# Reshaping a Cas2 minibinder, side chain by side chain

A tyrosine sits on a beta strand of Cas2, a bacterial CRISPR-associated endoribonuclease, offering a ring to pack against and a hydroxyl for hydrogen bonding. A 90-residue helical minibinder is modelled against the surface around it. Every structure and outcome here is a computed prediction, and none has been checked at the bench.

Target sequence: MFIIVRYHVKTITQEGRARLRKVAKTCESHGPRVQKSVFECQLEPAHYLQFEAKLSKIINSKTDNLRIYSLDAISVSKIKQFGVSNILDFEEPIIL

Starting binder: SKKRRLSKKGRRYLLFVFLVLLAEANLDKGKSAEEIEAIFKKEGRRLFRAEVRKFLKRYGMGDVDVEHVVNSTDMDEALAELRAMLKAVQ

Computed backbone of the complex, before any changes:
Amino acid sequence: MFIIVRYHVKTITQEGRARLRKVAKTCESHGPRVQKSVFECQLEPAHYLQFEAKLSKIINSKTDNLRIYSLDAISVSKIKQFGVSNILDFEEPIIL
Amino acid sequence: SKKRRLSKKGRRYLLFVFLVLLAEANLDKGKSAEEIEAIFKKEGRRLFRAEVRKFLKRYGMGDVDVEHVVNSTDMDEALAELRAMLKAVQ
């Protein structure tokens, strides 16, 4: 299965830099880094949940954001998010 | 030219990669969904071609017909997918 991982973390702290290195190491065993914090990964479907669990244990859910985009036969994209979201907030949907 | 043509699945994968990279780069710059859609409408085919070339070079696939990938992609359908993606993340 093909996925794209985006990891948003503040790198001004040693702890944030360490988490980014761990996320990068985990993702780069499955494919290249394509942007500063964006990774292309190819996995066996049977290994996806273990991969997801490993990433979720690395991040600090109070300060970081992790997005996992997946391509499958039924949907163009599936997006899963962990941690803080909407650092760049939308207006509420009913206002837009 | 002896260029190979990607399968429909391969072309769909390249479009998916492009749309994610476009969205994430511009969300990181603080752009709205409407601003990102406007960028796609104005420059989408050009940016897609550039991303396809980078992808193929990164994977050593220099014998793939880039123009076939770009010209066989329906940009109106691609915009609809971008909109759905932006709605799902924001």

That tyrosine is the target's Tyr69. The binder's first helix runs across it, covering the target's hydrophobic Phe2, Ile4 and Leu71 and reaching its Arg6 and Arg67, while helices 2 and 4 add further contacts. Each round is compared with the baseline, the best design so far, and substitutions carry forward only when the variant ranks better.

## Round 1: V17M+L21V

Q: What happens when one helix 1 side chain grows and another shrinks?

A: V17M+L21V ranks about level with the baseline and is not kept. Met17 retains valine's contact with target Ile4 and also reaches Phe2, while Val21 only grazes target Gln35, where leucine packs. The binder shifts, bringing its Arg12 to target Ser75 and its Phe16 to target Phe2. Gains and losses may cancel.

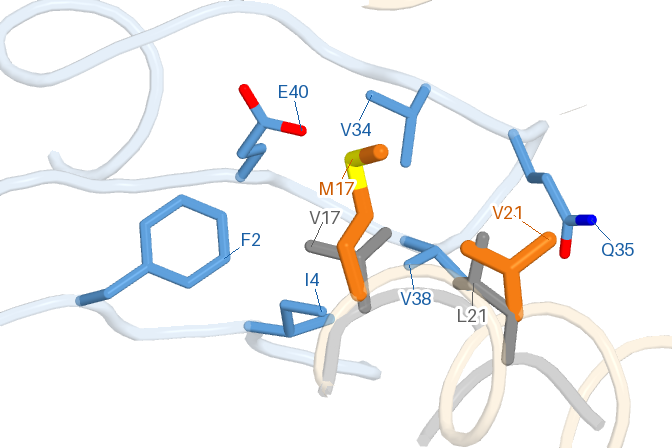
V17M+L21V near target Phe2, Ile4 and Gln35, with old side chains gray, new ones orange and target residues blue. Dashes in these pictures mark polar contacts in a single prediction; some don't hold up in repeat predictions, and the text doesn't count them.

## Round 2: Y13W

Q: How does tryptophan compare with tyrosine at position 13 of helix 1?

A: Y13W comes out behind in the prediction. Tyr13 rests against target Phe2 and Leu71, whereas the variant cannot be placed reliably. The rigid double ring may be too bulky for this spot.

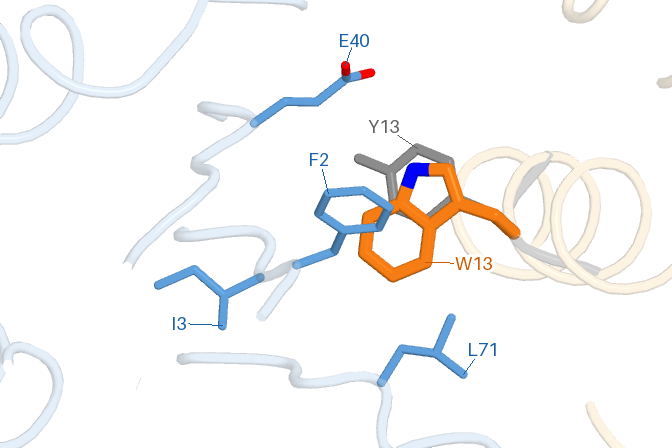
Y13W laid onto the baseline pose, near target Phe2 and Leu71.

## Round 3: L27V

Q: What does a shorter hydrophobic side chain do at position 27?

A: L27V ranks worse, with no dependable binding pose. Leu27, on helix 1, only brushes target Arg67, so contacts explain little. Valine's lower preference for helices could contribute.

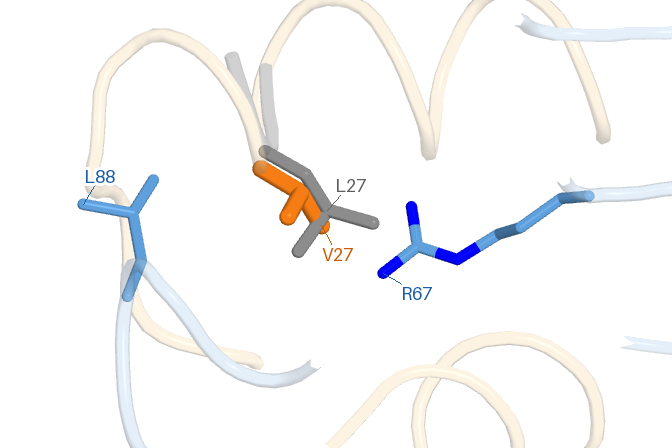
L27V laid onto the baseline pose, near target Arg67 and Leu88.

## Round 4: E24A

Q: What if Glu24 on helix 1 is trimmed to alanine?

A: E24A falls far behind. Glu24 forms salt bridges with target Arg6 and Arg67 and a hydrogen bond to Tyr69, while also packing against Arg6 and Tyr69. Alanine offers neither charge nor reach, which probably explains why no convincing pose emerges.

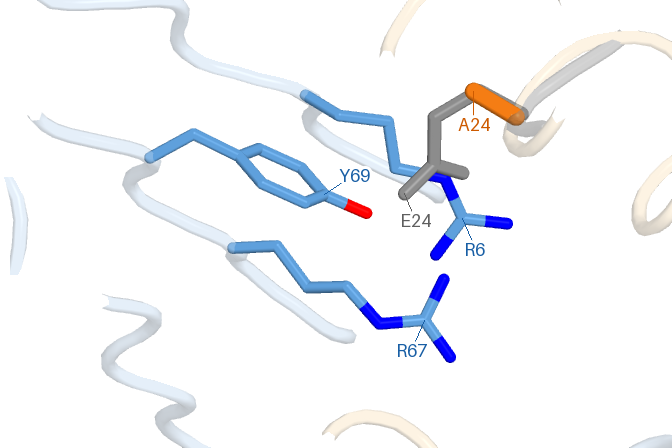
E24A laid onto the baseline pose, near target Arg6, Arg67 and Tyr69.

## Round 5: Y13R+L56F

Q: How does arginine in helix 1 combine with phenylalanine in helix 2?

A: Y13R+L56F comes out ahead and becomes the baseline. Like tyrosine, Arg13 lies against target Phe2 and Leu71, presumably using its hydrocarbon stem. Neither residue at binder position 56 touches the target consistently.

As the pose shifts, binder Arg12 gains a salt bridge to target Asp72, and binder Phe16 meets target Phe2. The binder's Arg58 loses target Pro32, Val34 and Glu40. This round cannot separate the two substitutions' contributions.

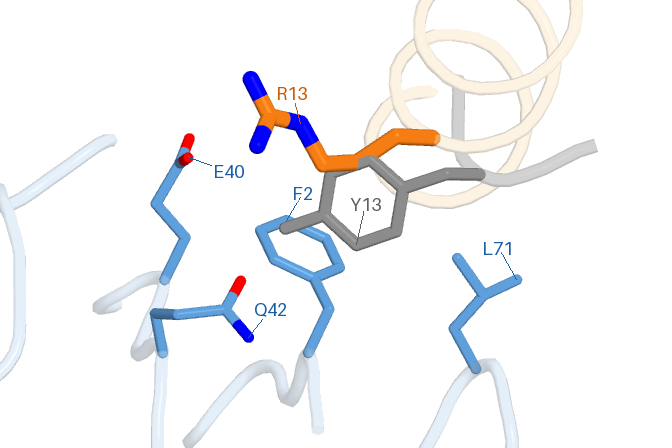
Y13R near target Phe2, Glu40, Gln42 and Leu71.

## Round 6: V17N+L21W

Q: What comes of pairing a polar amide with a large aromatic on helix 1?

A: V17N+L21W ranks far worse, and its placement is uncertain. In the baseline, Val17 contacts target Phe2 and Ile4, and Leu21 contacts target Gln35 and Val38. Asparagine may be too polar, tryptophan too large, or both.

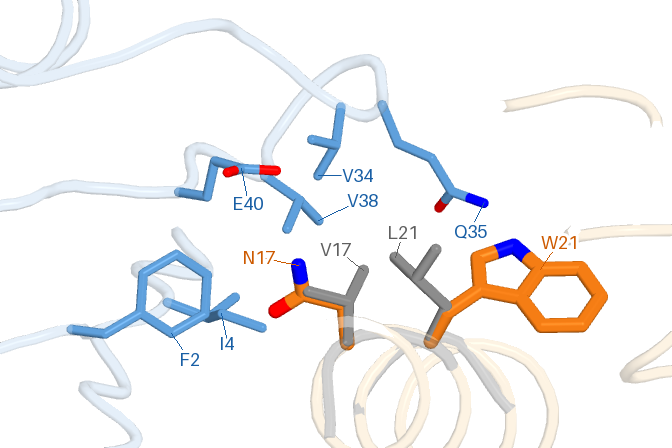
V17N+L21W laid onto the baseline pose, near target Phe2, Ile4, Gln35 and Val38.

## Round 7: L14A

Q: How does the binder respond when Leu14 becomes alanine?

A: L14A lands far behind, without a reliable pose. Leu14 makes no lasting target contact, so the interface does not explain this. It may support helix 1 within the binder's own fold.

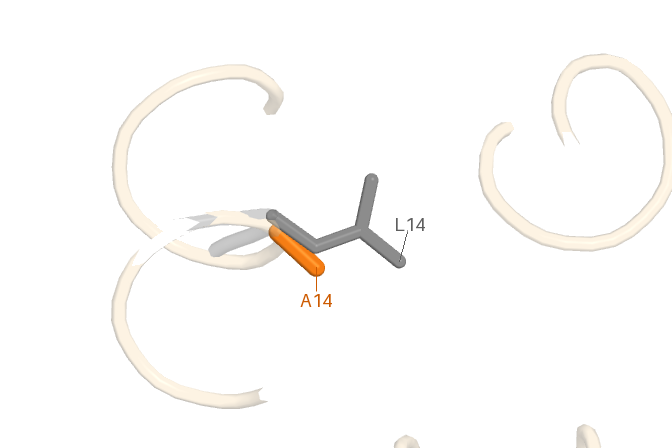
L14A laid onto the baseline pose, with no target residue close enough to draw.

## Round 8: R12F

Q: What if position 12 on helix 1 trades its charge for a ring?

A: R12F leaves the ranking essentially unchanged, so arginine stays. Arg12 packs against target Leu71, hydrogen-bonds to its backbone and pairs with target Asp72. Phe12 keeps only the packing. In the shifted pose, binder Glu24 gains packing against target Arg67, while binder Phe16 leaves target Ser70. Arginine's polar contacts appear dispensable here.

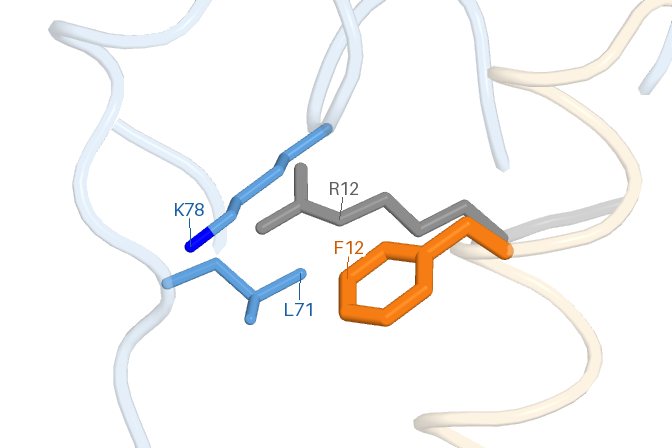
R12F near target Leu71 and Lys78, with the old binder laid onto the new pose.

## Round 9: D28E

Q: What does one extra carbon do to the acid at position 28?

A: D28E ranks far worse. Asp28, on helix 1, forms a salt bridge with target Arg6, but the glutamate variant finds no clear pose. Since the charge is unchanged, side-chain length or local geometry probably matters.

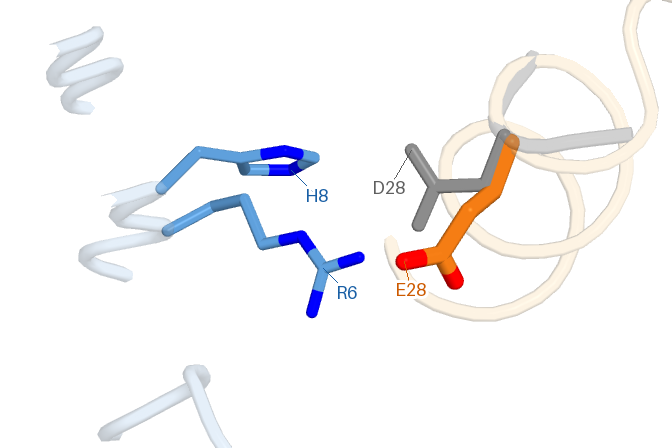
D28E laid onto the baseline pose, near target Arg6 and His8.

## Round 10: F16Q

Q: How does glutamine fare in place of Phe16?

A: The prediction puts F16Q far behind, with its docking unresolved. From helix 1, Phe16 spans target Phe2, Ile4, Tyr69, Ser70 and Leu71. A flexible polar amide is probably a poor replacement for a broad ring on this largely hydrophobic patch.

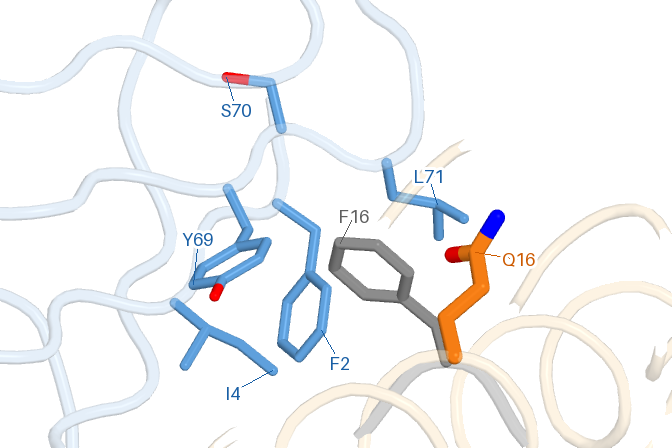
F16Q laid onto the baseline pose, near target Phe2, Ile4, Tyr69 and Leu71.

## Round 11: E24I

Q: What about a branched hydrophobic residue at position 24?

A: E24I comes out far behind and has no trustworthy pose. Isoleucine offers more packing surface than alanine, but it cannot reproduce glutamate's salt bridges to target Arg6 and Arg67 or its hydrogen bond to Tyr69. Those losses are the likely cause.

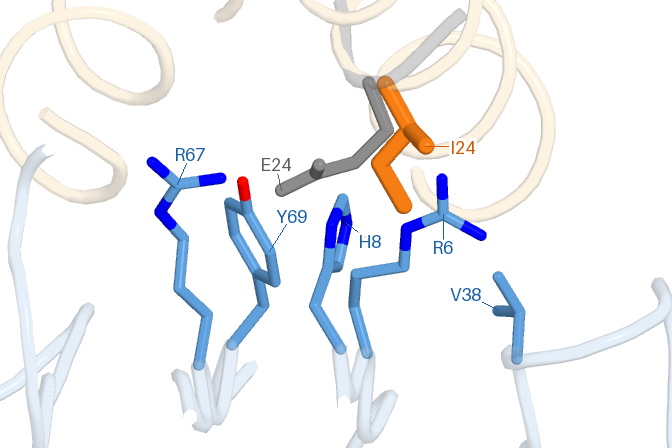
E24I laid onto the baseline pose, near target Arg6, Arg67 and Tyr69.

## Round 12: V17F

Q: What happens when position 17 turns aromatic?

A: With V17F, the design ranks far worse and its pose becomes doubtful. Val17 fits against target Phe2 and Ile4. Flexible methionine is tolerated in round 1, alongside L21V, so the trouble may be the ring's rigid bulk.

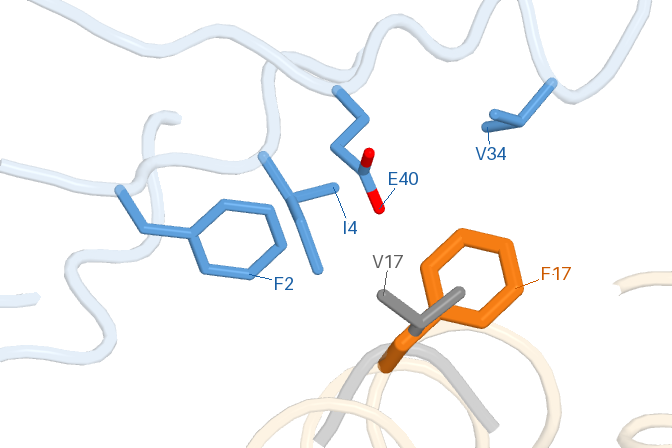
V17F near target Phe2, Ile4, Val34 and Glu40.

## Round 13: R13M

Q: How does methionine compare with arginine at position 13?

A: R13M ranks better and is carried forward. Met13 touches the same target residues, Phe2 and Leu71, but the pose shifts and helix 2 gains contacts. Binder Arg58 meets target Val34 and forms a salt bridge with Glu40, which also hydrogen-bonds to binder Tyr59. A flexible, uncharged chain may suit this hydrophobic patch better than arginine or a large ring.

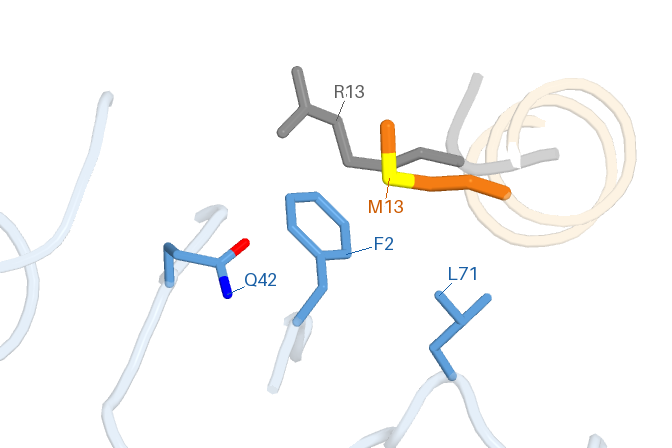
R13M near target Phe2, Gln42 and Leu71.

## Round 14: D28L

Q: What if leucine takes the place of Asp28?

A: D28L drops far behind, with no settled placement. In this baseline, Asp28 rests against target His8 and hydrogen-bonds to it. Leucine branches similarly but its side chain cannot make that bond. Together with D28E, this suggests a preference for a short, polar residue.

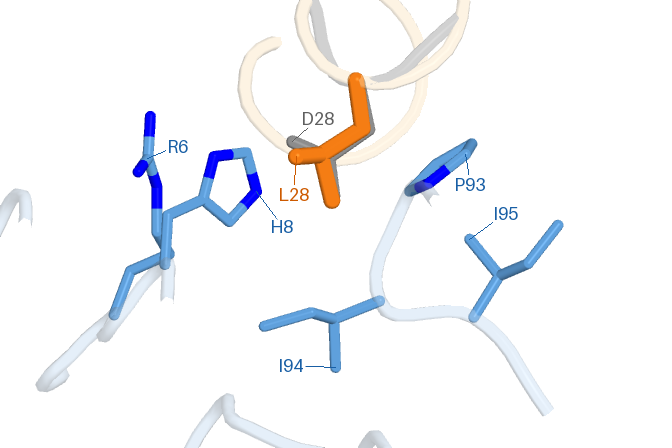
D28L laid onto the baseline pose, near target Arg6 and His8.

## Round 15: E24M

Q: How does a long, flexible, neutral chain do at position 24?

A: E24M ranks far worse and yields no credible pose. Methionine roughly matches glutamate's reach but lacks the carboxylate that engages target Arg6, Arg67 and Tyr69. Alanine, isoleucine and methionine differ in shape yet all fall far behind, pointing to charge and hydrogen bonding as the missing ingredients.

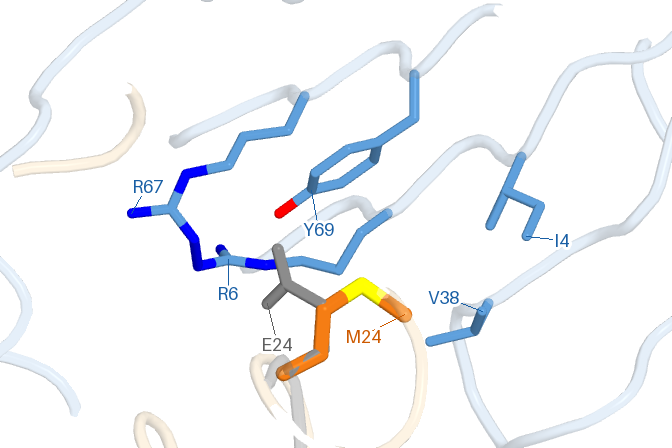
E24M laid onto the baseline pose, near target Arg6, Arg67 and Tyr69.

## Round 16: A88R

Q: What does arginine do in place of Ala88 on helix 4?

A: A88R comes out far behind, its position on Cas2 uncertain. Ala88 has no persistent target contact, so no lost interaction accounts for this. A long, charged chain might crowd the interface or disturb the binder's fold.

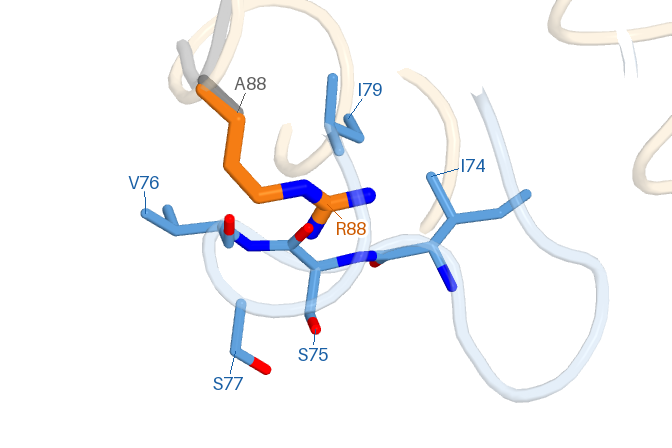
A88R laid onto the baseline pose, near target Ser75, Ser77 and Ile79.

## Round 17: F56L

Q: What happens when position 56 on helix 2 returns to leucine?

A: F56L comes out ahead in the prediction and joins the baseline. Neither side chain contacts the target steadily, so the effect is probably indirect, perhaps through packing between the binder's helices. Elsewhere, binder Leu21, Glu24 and Phe55 gain contacts with target Val34, Val38 and Phe2, respectively.

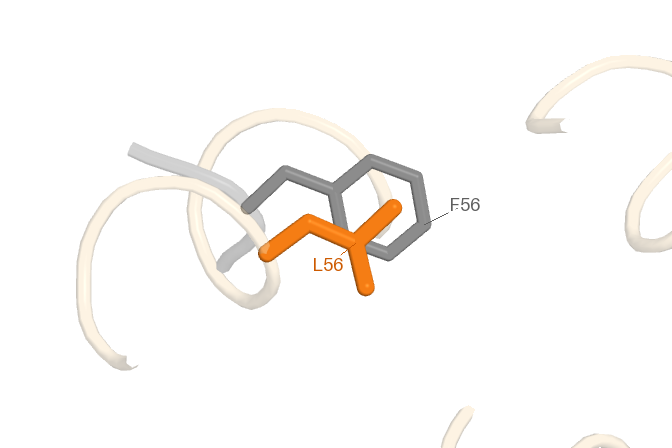
F56L, with no target residue close enough to draw.

## Round 18: V89I

Q: How does a slightly larger branched residue do at position 89 on helix 4?

A: V89I ranks about the same, and valine stays. Val89 packs against target Arg67 and Ile79, with a backbone hydrogen bond to Arg67. Ile89 lacks that bond and rests on target Arg67 and Tyr69, while binder Met13 picks up target Leu71. The exchange looks roughly even.

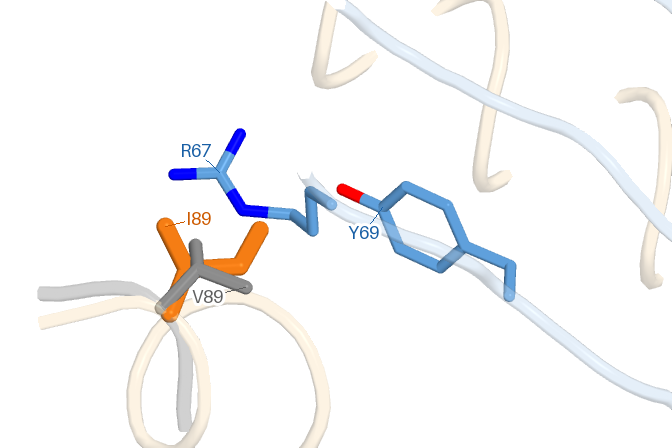
V89I near target Arg67 and Tyr69, with the old binder laid onto the new pose.

## Round 19: R12Y

Q: What does tyrosine do at position 12?

A: R12Y roughly ties with the baseline and is not adopted. Here Arg12 touches target Ser75 and hydrogen-bonds to its backbone, whereas Tyr12 leans on target Leu71. As with phenylalanine, this position seems to accommodate different contacts.

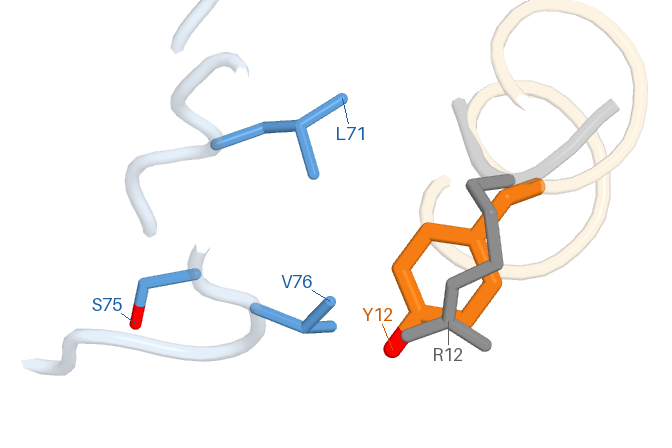
R12Y near target Leu71, Ser75 and Val76.

## The resulting design

The best design overall is the baseline from round 17: SKKRRLSKKGRRMLLFVFLVLLAEANLDKGKSAEEIEAIFKKEGRRLFRAEVRKFLKRYGMGDVDVEHVVNSTDMDEALAELRAMLKAVQ

It ranks far better than the start. Because position 56 returns to leucine and position 13 passes through arginine to methionine, the only net substitution is Y13M.

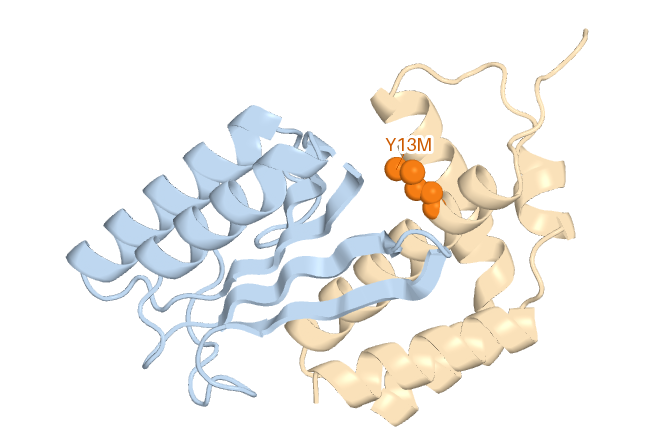
The whole final complex, with the target pale blue, the binder pale orange and the Y13M side chain as orange spheres.

## What Cas2 wants from a binder

The predictions favor a helix with a closely fitted hydrophobic face. On the binder, that means aromatic Phe16 over target Ile4, Tyr69 and Leu71, flexible Met13 against target Phe2, and aliphatic residues at positions 17, 20 and 21. They also strongly favor glutamate at 24, linking target Arg6, Arg67 and Tyr69. Aspartate is preferred at binder position 28, although it makes no steady contact in the final model.

Other helices complete the modelled interface. Binder Phe55 meets target Phe2, binder Arg58 and Tyr59 engage target Glu40, and the binder's hydrophobic Met85 and Val89 cover target Ile79. Binder position 12 accepts arginine, phenylalanine or tyrosine, and 89 accepts valine or isoleucine.

In the binder, the predictions argue against tryptophan at 13, glutamine at 16, phenylalanine at 17, nonpolar residues at 24, and glutamate or leucine at 28. They also favor keeping Leu14, Leu27, Leu56 and Ala88, so a residue with little or no target contact is not necessarily free to change.